# Side-chain replacements in a nanobody against a SnoaL-like protein

A site that mixes aromatic and acidic side chains poses a double problem: a binder must cover nonpolar surface while compensating charged groups for the water they lose. The target here, a SnoaL-like domain-containing protein from Actinomycetes, presented such a site to a nanobody. All structures and binding outcomes below come from computation, not from experiment.

Target sequence: MEITEAEVVDAAAKMVEAFSNSRTDDYFACFAEDATFLFHPEDRRLESRSAYRALWETWIEGGWKVTDCKSTNRRIQLHGPIALLTHDVETHTEENGTRETSFERETIVFAKNPDGSVSCLHEHLSVDPSLAK

Starting nanobody: QVQLQESGGGLVQAGGSLRLSCKASGIDLKYYAMTWYRQAPGKERELVALITALGTTRTVDSVKGRFTISRDNVQNTVYLEMNNLKPEDTAVYYCNAKSGRGGTEYWGQGTQVTVSS

Predicted starting complex, target first:
């Protein structure tokens, strides 16, 4: 069963919307349980959705949150049930009254499951050196 | 106002030991990834050891077995226990705190460690 571009666009939009508003349950519903993550601030690959969620909840409890996320320059490659999406992300965060903006590049791997749902299998997040600082 | 204050540096003979402390105010360290960096004169700042918000620790190969990072959440302090010090460990040591997926980084002012032969 094949994933369509429309399904990828919809899945990405849901993920970005949930992330943009720090809606934890909606955001983590976007990932397969065995999803993996490479984030530039983390020294190790995160090996599951629950591993990432544990970190995320620690960040939220400590006063960090996402207040906006702008997704641009979206590119999609389709390979049967698997899709690769790349995009540029401008992320606005707040932490104990301090606001920060970061500029990053992200690869998201989506898969269409046997039941027809779409899940993220992998995220790779890197700093955008052209917009850093 | 967030501040990280390093202490415990100084002059020590090769083979000796030091314990660096990094006390935080304005944030609760248990929610942060804490990293020790060092910078020797004329060299790039390099990562030495880190402890994640979830408590997992890592040290770089050049100091593995000699340096240990730890955290005391009650004292809001991170430590770097340095044993079997070598002249090449001479540097200014900096404490760093980070939270989130690209959130704010906080840096201390650094503490000098000098290892004489």
């Amino acid at each position: 069963m094949e994933i369509t571009e429309a399904e990828v666009v919809d899945a990405a939009a849901k993920m970005v919307e949930a992330f943009s508003n720090s809606r934890t349950d909606d955001y983590f519903a976007c990932f397969a349980e065995d999803a993996t993550f490479l984030f530039h601030p983390e020294d190790r690959r995160l090996e599951s959705r629950s591993a990432y969620r544990a970190l995320w909840e620690t960040w939220i409890e400590g006063g960090w949150k996402v207040t906006d996320c702008k997704s641009t320059n979206r590119r999609i490659q389709l390979h049967g049930p698997i899709a690769l999406l790349t995009h540029d992300v401008e992320t606005h965060t707040e932490e104990n009254g301090t606001r920060e903006t970061s500029f990053e590049r992200e690869t998201i791997v989506f898969a269409k499951n046997p039941d027809g749902s779409v899940s993220c299998l992998h995220e790779h997040l890197s700093v955008d050196p052209s917009l850093a600082k | 106002q967030v501040q990280l204050q390093e202490s415990g540096g100084g002059l020590v003979q090769a083979g000796g030991s030091l314990r660096l402390s990094c006390k935080a105010s304005g944030i609760d360290l248990k929610y942060y990834a804490m990293t020790w960096y060092r910078q020797a004169p004329g060299k790039e700042r390099e990562l030495v050891a880190l402890i994640t918000a979830l408590g997992t620790t890592r040290t770089v190969d050049s100091v593995k077995g000699r340096f240990t990072i730890s955290r005391d959440n009650v004292q809001n302090t991170v430590y770097l226990e340095m044993n079997n010090l070598k002249p090449e460990d001479t540097a200014v040591y900096y404490c760093n705190a980070k939270s989130g997926r690209g959130g704010t980084e906080y840096w201390g002012q650094g503490t000098q460690v000098t290892v004489s032969s």

Residues are numbered sequentially along each chain, not by an antibody scheme. Replacements always refer to the nanobody, whose binding loops are CDR1, CDR2 and CDR3.

## Trial 1: Gly102Phe

Gly102, in CDR3, grazed the target's His40, Pro41, Ser102 and Glu104. With phenylalanine there, computed binding fell sharply and no reliable pose emerged. The ring was probably too bulky for this partly polar spot.

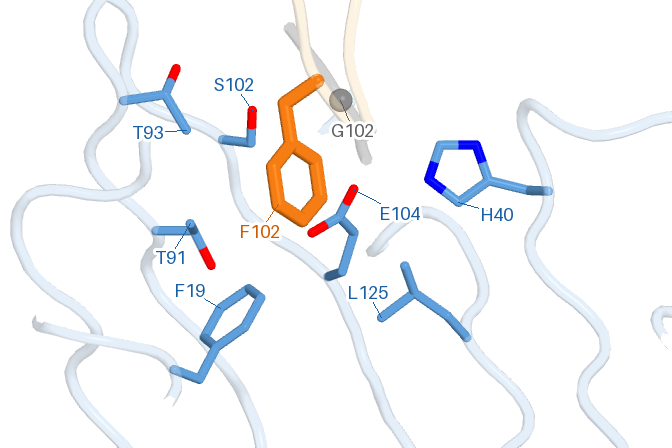
Gly102Phe near the target's His40, Ser102 and Glu104, with the old residue gray, the new one orange and target residues blue. Dashes in these pictures mark polar contacts in a single prediction; the description keeps to bonds found in a majority of the models.

## Trial 2: Tyr31Ser + Arg101Leu

Tyr31, in CDR1, lay against the target's Thr58, Glu61 and Gly62, hydrogen-bonding to Glu61. Arg101, in CDR3, sat among the target's Phe19, Phe39, Tyr52, Trp59, Trp64 and Leu125, with hydrogen bonds to Tyr27 and Tyr52 and salt bridges to Glu106 and Glu123.

The variant was far inferior by the score and could not be placed confidently. Either loss might have been responsible.

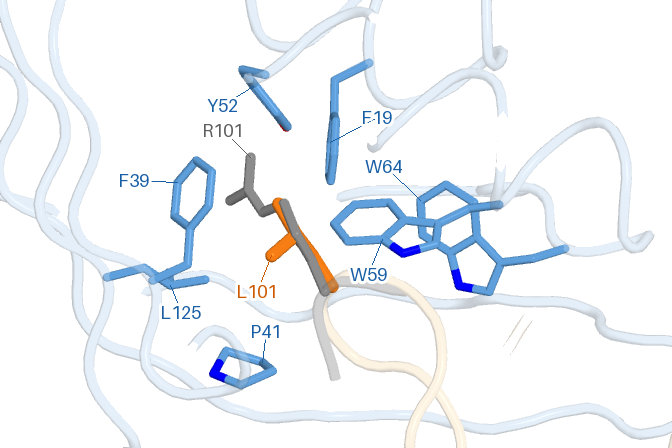
Arg101Leu among the target's Phe19, Phe39, Tyr52, Trp59 and Trp64.

## Trial 3: Gly102Ser

Serine replaced the glycine that skimmed the target's His40, Pro41, Ser102 and Glu104. The modelled interface improved greatly, and this became the best design so far.

The new serine hydrogen-bonded to the target's Ser102 and Glu104, although the nanobody's Arg101 lost its bond to target Tyr52. A small hydroxyl group apparently reached polar partners where a ring could not fit.

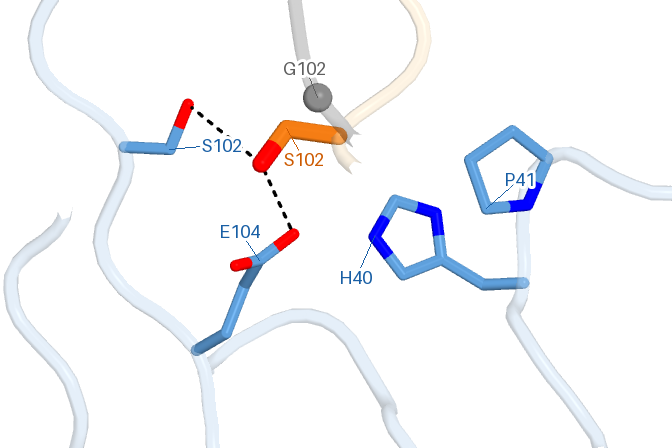
Gly102Ser beside the target's His40, Pro41, Ser102 and Glu104.

## Trial 4: Thr57Ile

Thr57, in CDR2, had no lasting contact with the target. Computed binding was essentially unchanged, and the replacement was not kept. Isoleucine also stayed clear of the target, and the nanobody's Tyr31 lost its hydrogen bond to target Glu61 at no evident cost.

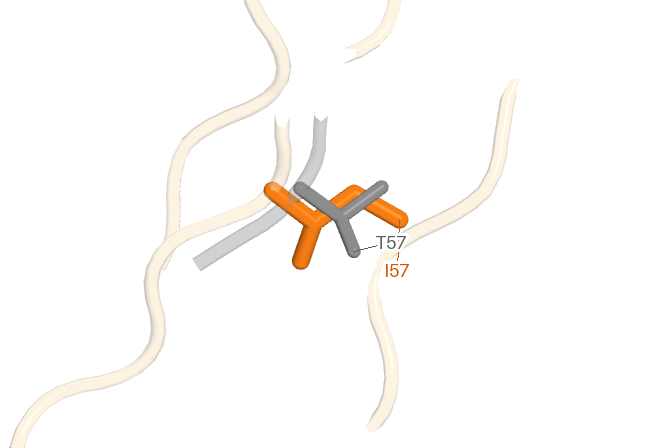
Thr57Ile, with no target residue near enough to draw.

## Trial 5: Ala33Lys + Leu50Arg + Lys98Glu

Ala33, in CDR1, made no steady contact. Leu50, in CDR2, rested on the target's Asp43, and Lys98, in CDR3, on its Pro41. Together the replacements were predicted to boost binding, and all were carried forward.

Lys33 formed a salt bridge with the target's Glu42 and a hydrogen bond to its Pro41 backbone. Arg50 paired with target Asp43, while Glu98 only brushed Pro41. The nanobody's Ala53 and Leu54 also settled against target Thr58. Matching positive charges to an acidic loop plausibly helped, but no single replacement could be credited.

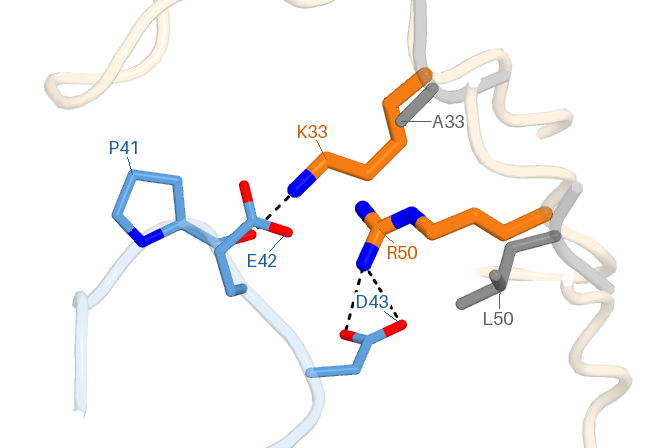
Leu50Arg and Ala33Lys opposite the target's Pro41, Glu42 and Asp43.

## Trial 6: Arg101Ile + Ser102Asn + Thr104Trp

In CDR3, Arg101 occupied the target's aromatic pocket, Ser102 bonded to the target's Ser102 and Glu104, and Thr104 lay against its Glu100. The variant was less likely to bind, by the model, and was set aside.

Ile101 retained the nonpolar contacts but lost the links to the target's Tyr27, Glu106 and Glu123. Asn102 bonded instead to target Trp64 and Thr93, and Trp104 spread over target residues 93–95 and 98–100. The added surface seemingly did not repay the lost polar pairings.

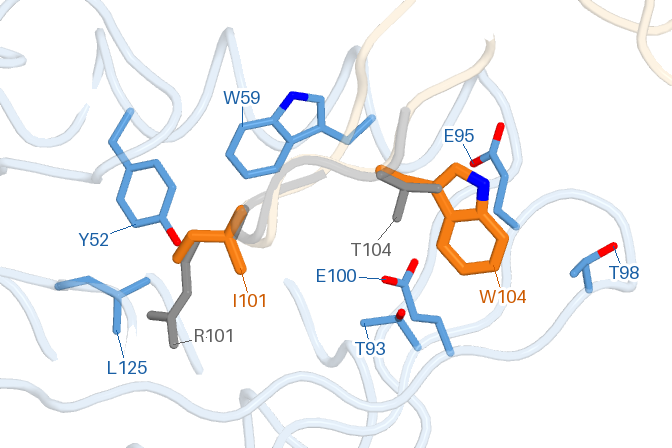
Arg101Ile and Thr104Trp with the target's Tyr52, Trp59, Glu95, Glu100 and Leu125.

## Trial 7: Arg58Lys + Gly100Ser

Arg58, in CDR2, formed a salt bridge with the target's Asp43, and Gly100, in CDR3, lightly touched its Trp59 and Trp64. The modelled interface deteriorated severely, leaving no dependable pose. Since lysine preserved the charge, suspicion fell on the lost glycine, though this trial could not separate the two.

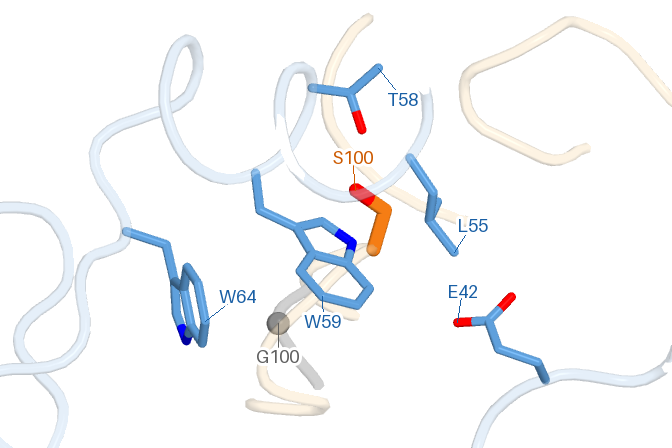
Gly100Ser, laid onto the earlier design's pose, near the target's Trp59 and Trp64.

## Trial 8: Lys33Ile

Lys33 engaged the target's Glu42 and the backbone of its Pro41. Isoleucine was predicted to diminish binding greatly, and the pose became uncertain. It could make neither polar interaction. Because alanine had been tolerated here earlier, branched bulk probably added to the penalty.

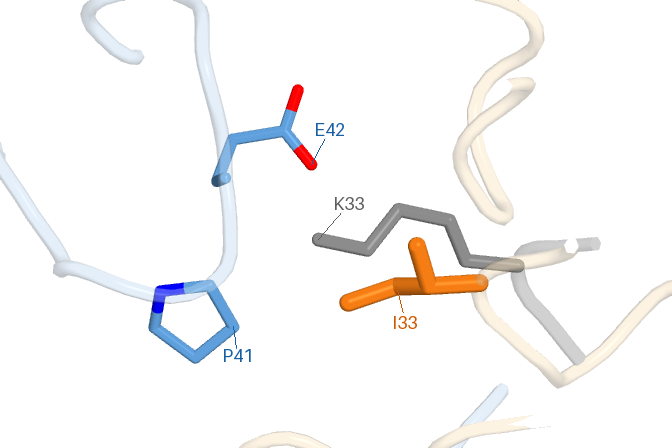
Lys33Ile beside the target's Pro41 and Glu42.

## Trial 9: Arg50Leu + Ser102Pro + Thr104Ser

Arg50 paired with the target's Asp43, the nanobody's Ser102 bonded to target Ser102 and Glu104, and Thr104 contacted target Glu100. Computed binding went far down, without a credible pose. Proline removes a hydroxyl group and constrains the backbone, making it a plausible but unproven cause.

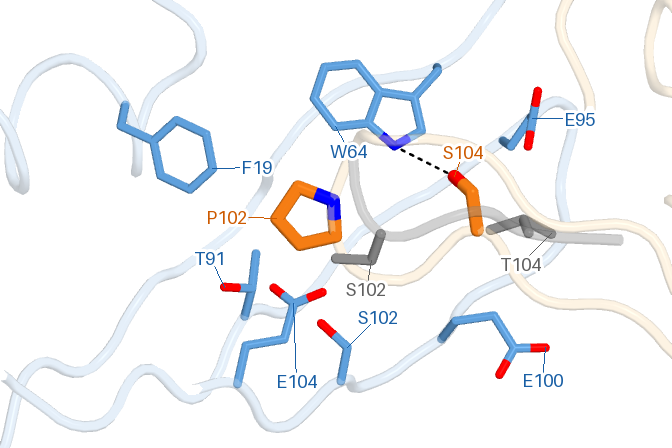
Ser102Pro and Thr104Ser near the target's Glu100, Ser102 and Glu104.

## Trial 10: Ser99Arg + Gly103Tyr

In CDR3, Ser99 made glancing contact with the target's Trp59, Trp64 and Glu95, and Gly103 with its Pro41. By the model, the variant was much less likely to bind, and its placement was unresolved. One or both large side chains may have crowded the loop.

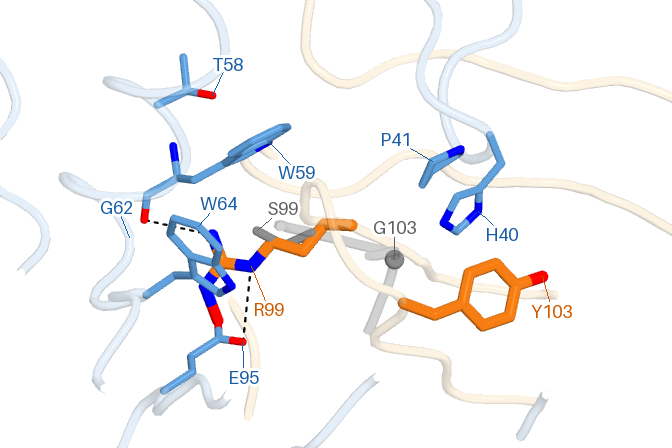
Ser99Arg and Gly103Tyr near the target's Pro41, Trp59, Trp64 and Glu95.

## Trial 11: Gly100Trp

Tryptophan took the place of the glycine next to the target's Trp59 and Trp64. The variant was far inferior by the score and yielded no trustworthy pose. Aromatic neighbours can favor another ring, but here there was probably no room for one.

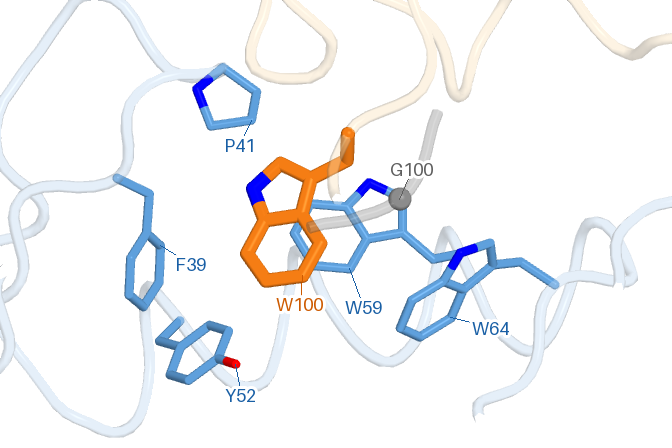
Gly100Trp among the target's Phe39, Tyr52, Trp59 and Trp64.

## Trial 12: Thr57Pro

Thr57 by now just reached the target's Arg44. Computed binding went down with proline, which made no steady contact. So faint a lost contact explained little; proline may have strained the CDR2 backbone.

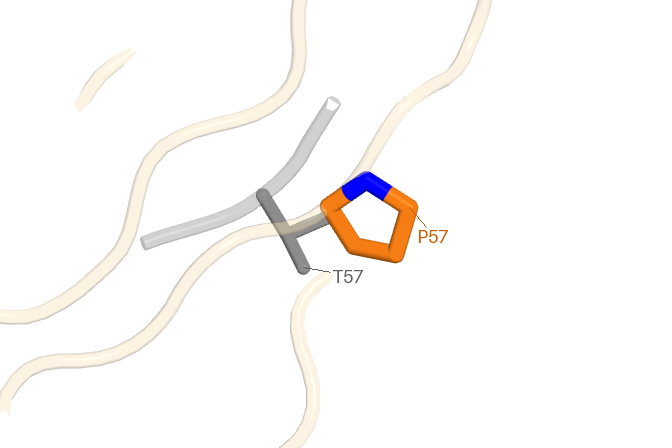
Thr57Pro, with no target residue within drawing range.

## Trial 13: Lys30Arg + Thr57Ile

Lys30, in CDR1, had no persistent target contact, and Thr57 grazed the target's Arg44. The pair was superior by the score and became the best design so far.

Neither new residue contacted the target steadily. Elsewhere, the nanobody's Ser99 gained a hydrogen bond to target Glu95, while its Arg101 lost contacts with target Tyr27 and Trp64. These shifts did not clearly explain the gain. Thr57Ile had been neutral alone, but in a different background, so the credit remained unassigned.

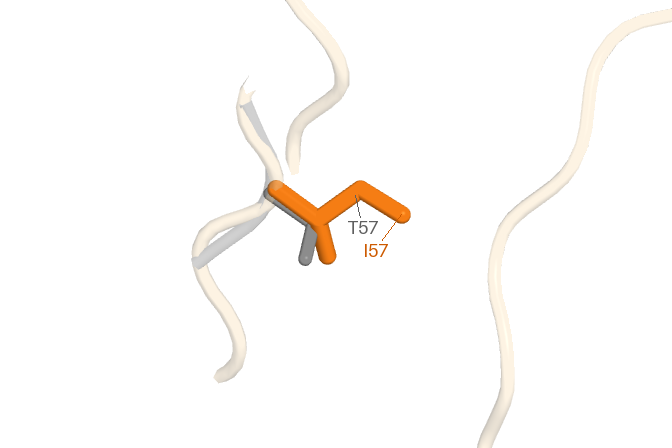
Thr57Ile, with no target residue close enough to appear.

## Trial 14: Gly100Ser

Gly100, still skirting the target's Trp59 and Trp64, was changed to serine on its own. The modelled interface deteriorated drastically, and no pose was convincing. With serine and tryptophan both poorly tolerated, the position probably required glycine's minimal size or backbone freedom.

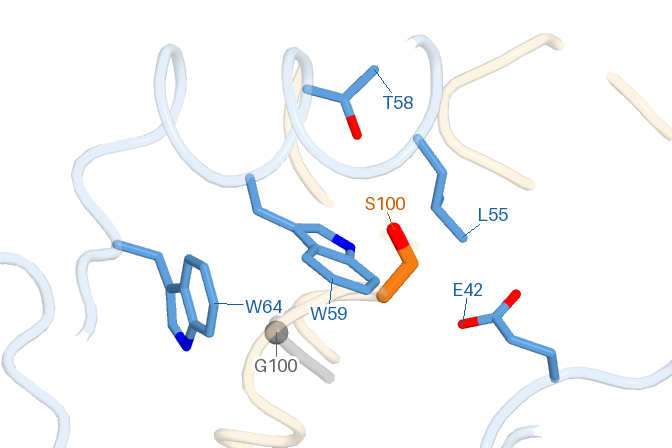
Gly100Ser, superimposed on the earlier design's pose, beside the target's Trp59 and Trp64.

## Trial 15: Tyr31Ala

Tyr31 covered the target's helical Thr58, Glu61 and Gly62. Alanine was predicted to diminish binding severely, leaving no reliable pose. The tyrosine's hydrogen bond had already disappeared, so its broad ring was probably what mattered. Losing that ring might also explain trial 2.

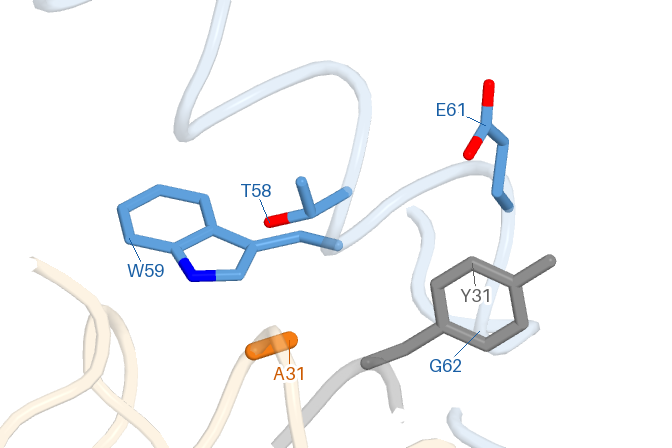
Tyr31Ala against the target's Thr58, Trp59, Glu61 and Gly62.

## Trial 16: Lys33Arg + Glu98Lys

Lys33 held the target's Glu42 and Pro41 backbone, and Glu98 lightly touched that proline. The variant was less likely to bind, by the model, and was not kept.

Arg33 preserved the backbone bond but not the salt bridge, and Lys98 rested on target Pro41. The nanobody's Arg101 regained pocket contacts, but its Ser99 and Tyr106 lost hydrogen bonds to target Glu95, and its Ser102 lost one to target Ser102. Positive charge at position 33 was apparently not sufficient, although either replacement could have caused the decline.

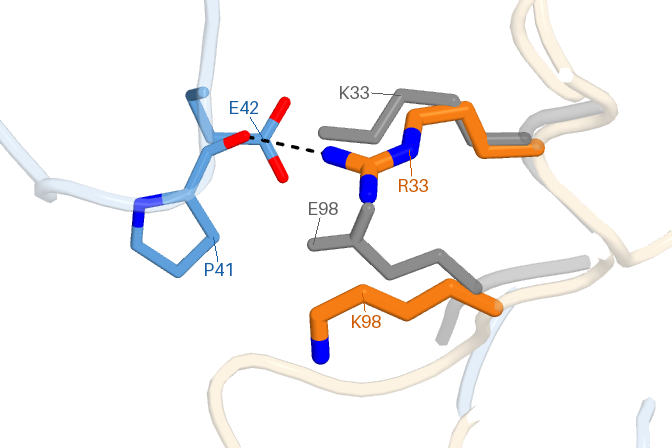
Lys33Arg and Glu98Lys near the target's Pro41 and Glu42.

## Trial 17: Gly26Gln + Ile27Pro

Both CDR1 residues brushed the target's Asn96. Computed binding stayed about level, and the replacements were not adopted. Gln26 had no steady contact and Pro27 retained a faint one, consistent with a tolerant edge of the interface.

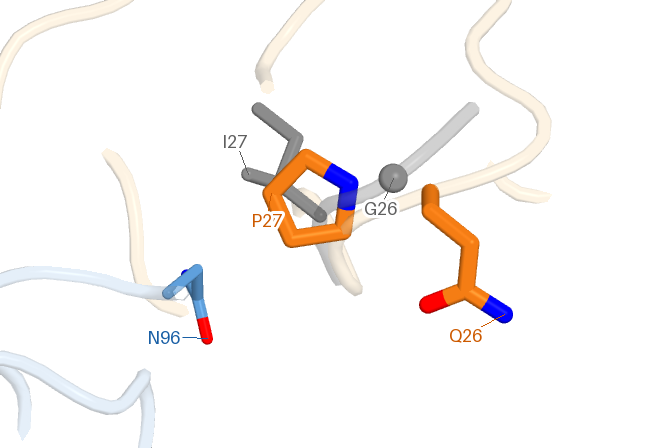
Ile27Pro and Gly26Gln near the target's Asn96.

## The resulting design

The best design overall came from trial 13 and carried Lys30Arg + Ala33Lys + Leu50Arg + Thr57Ile + Lys98Glu + Gly102Ser. It was far superior to the start by the score, with a confidently modelled interface.

Final nanobody: QVQLQESGGGLVQAGGSLRLSCKASGIDLRYYKMTWYRQAPGKERELVARITALGTIRTVDSVKGRFTISRDNVQNTVYLEMNNLKPEDTAVYYCNAESGRSGTEYWGQGTQVTVSS

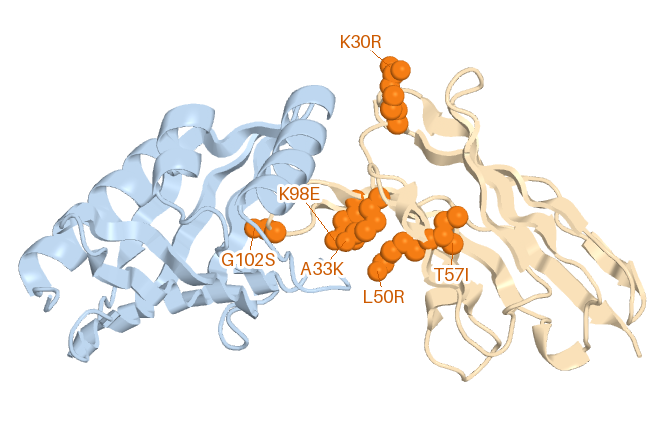
The final complex, with the target pale blue, the nanobody pale orange and the side chains that differ from the start as orange spheres.

## What the target wants from a binder

The predictions favored a compact CDR3 presenting Arg101, whose long side chain lay among the target's Phe19, Phe39, Trp59 and Leu125 while its charge paired with Glu106 and Glu123. Beside it, they favored glycine at position 100 and serine at 102, the latter bonding to the target's Ser102 and Glu104.

Around this core, the preferred design laid Tyr31, Ala53 and Leu54 against the target helix bearing Thr58. Its Lys33, Arg50 and Arg58 met the target's acidic Glu42 and Asp43, while its Tyr32, Ser99 and Tyr106 hydrogen-bonded to target Glu95. Several of these roles rested on modelled contacts rather than isolated replacements.

The predictions argued against adding a side chain at nanobody position 100, a large ring at 102, branched nonpolar bulk at 33 or proline at 57, and against removing the ring at 31. Less certainly, they disfavored a purely nonpolar residue at 101 and bulk at 99 or 103.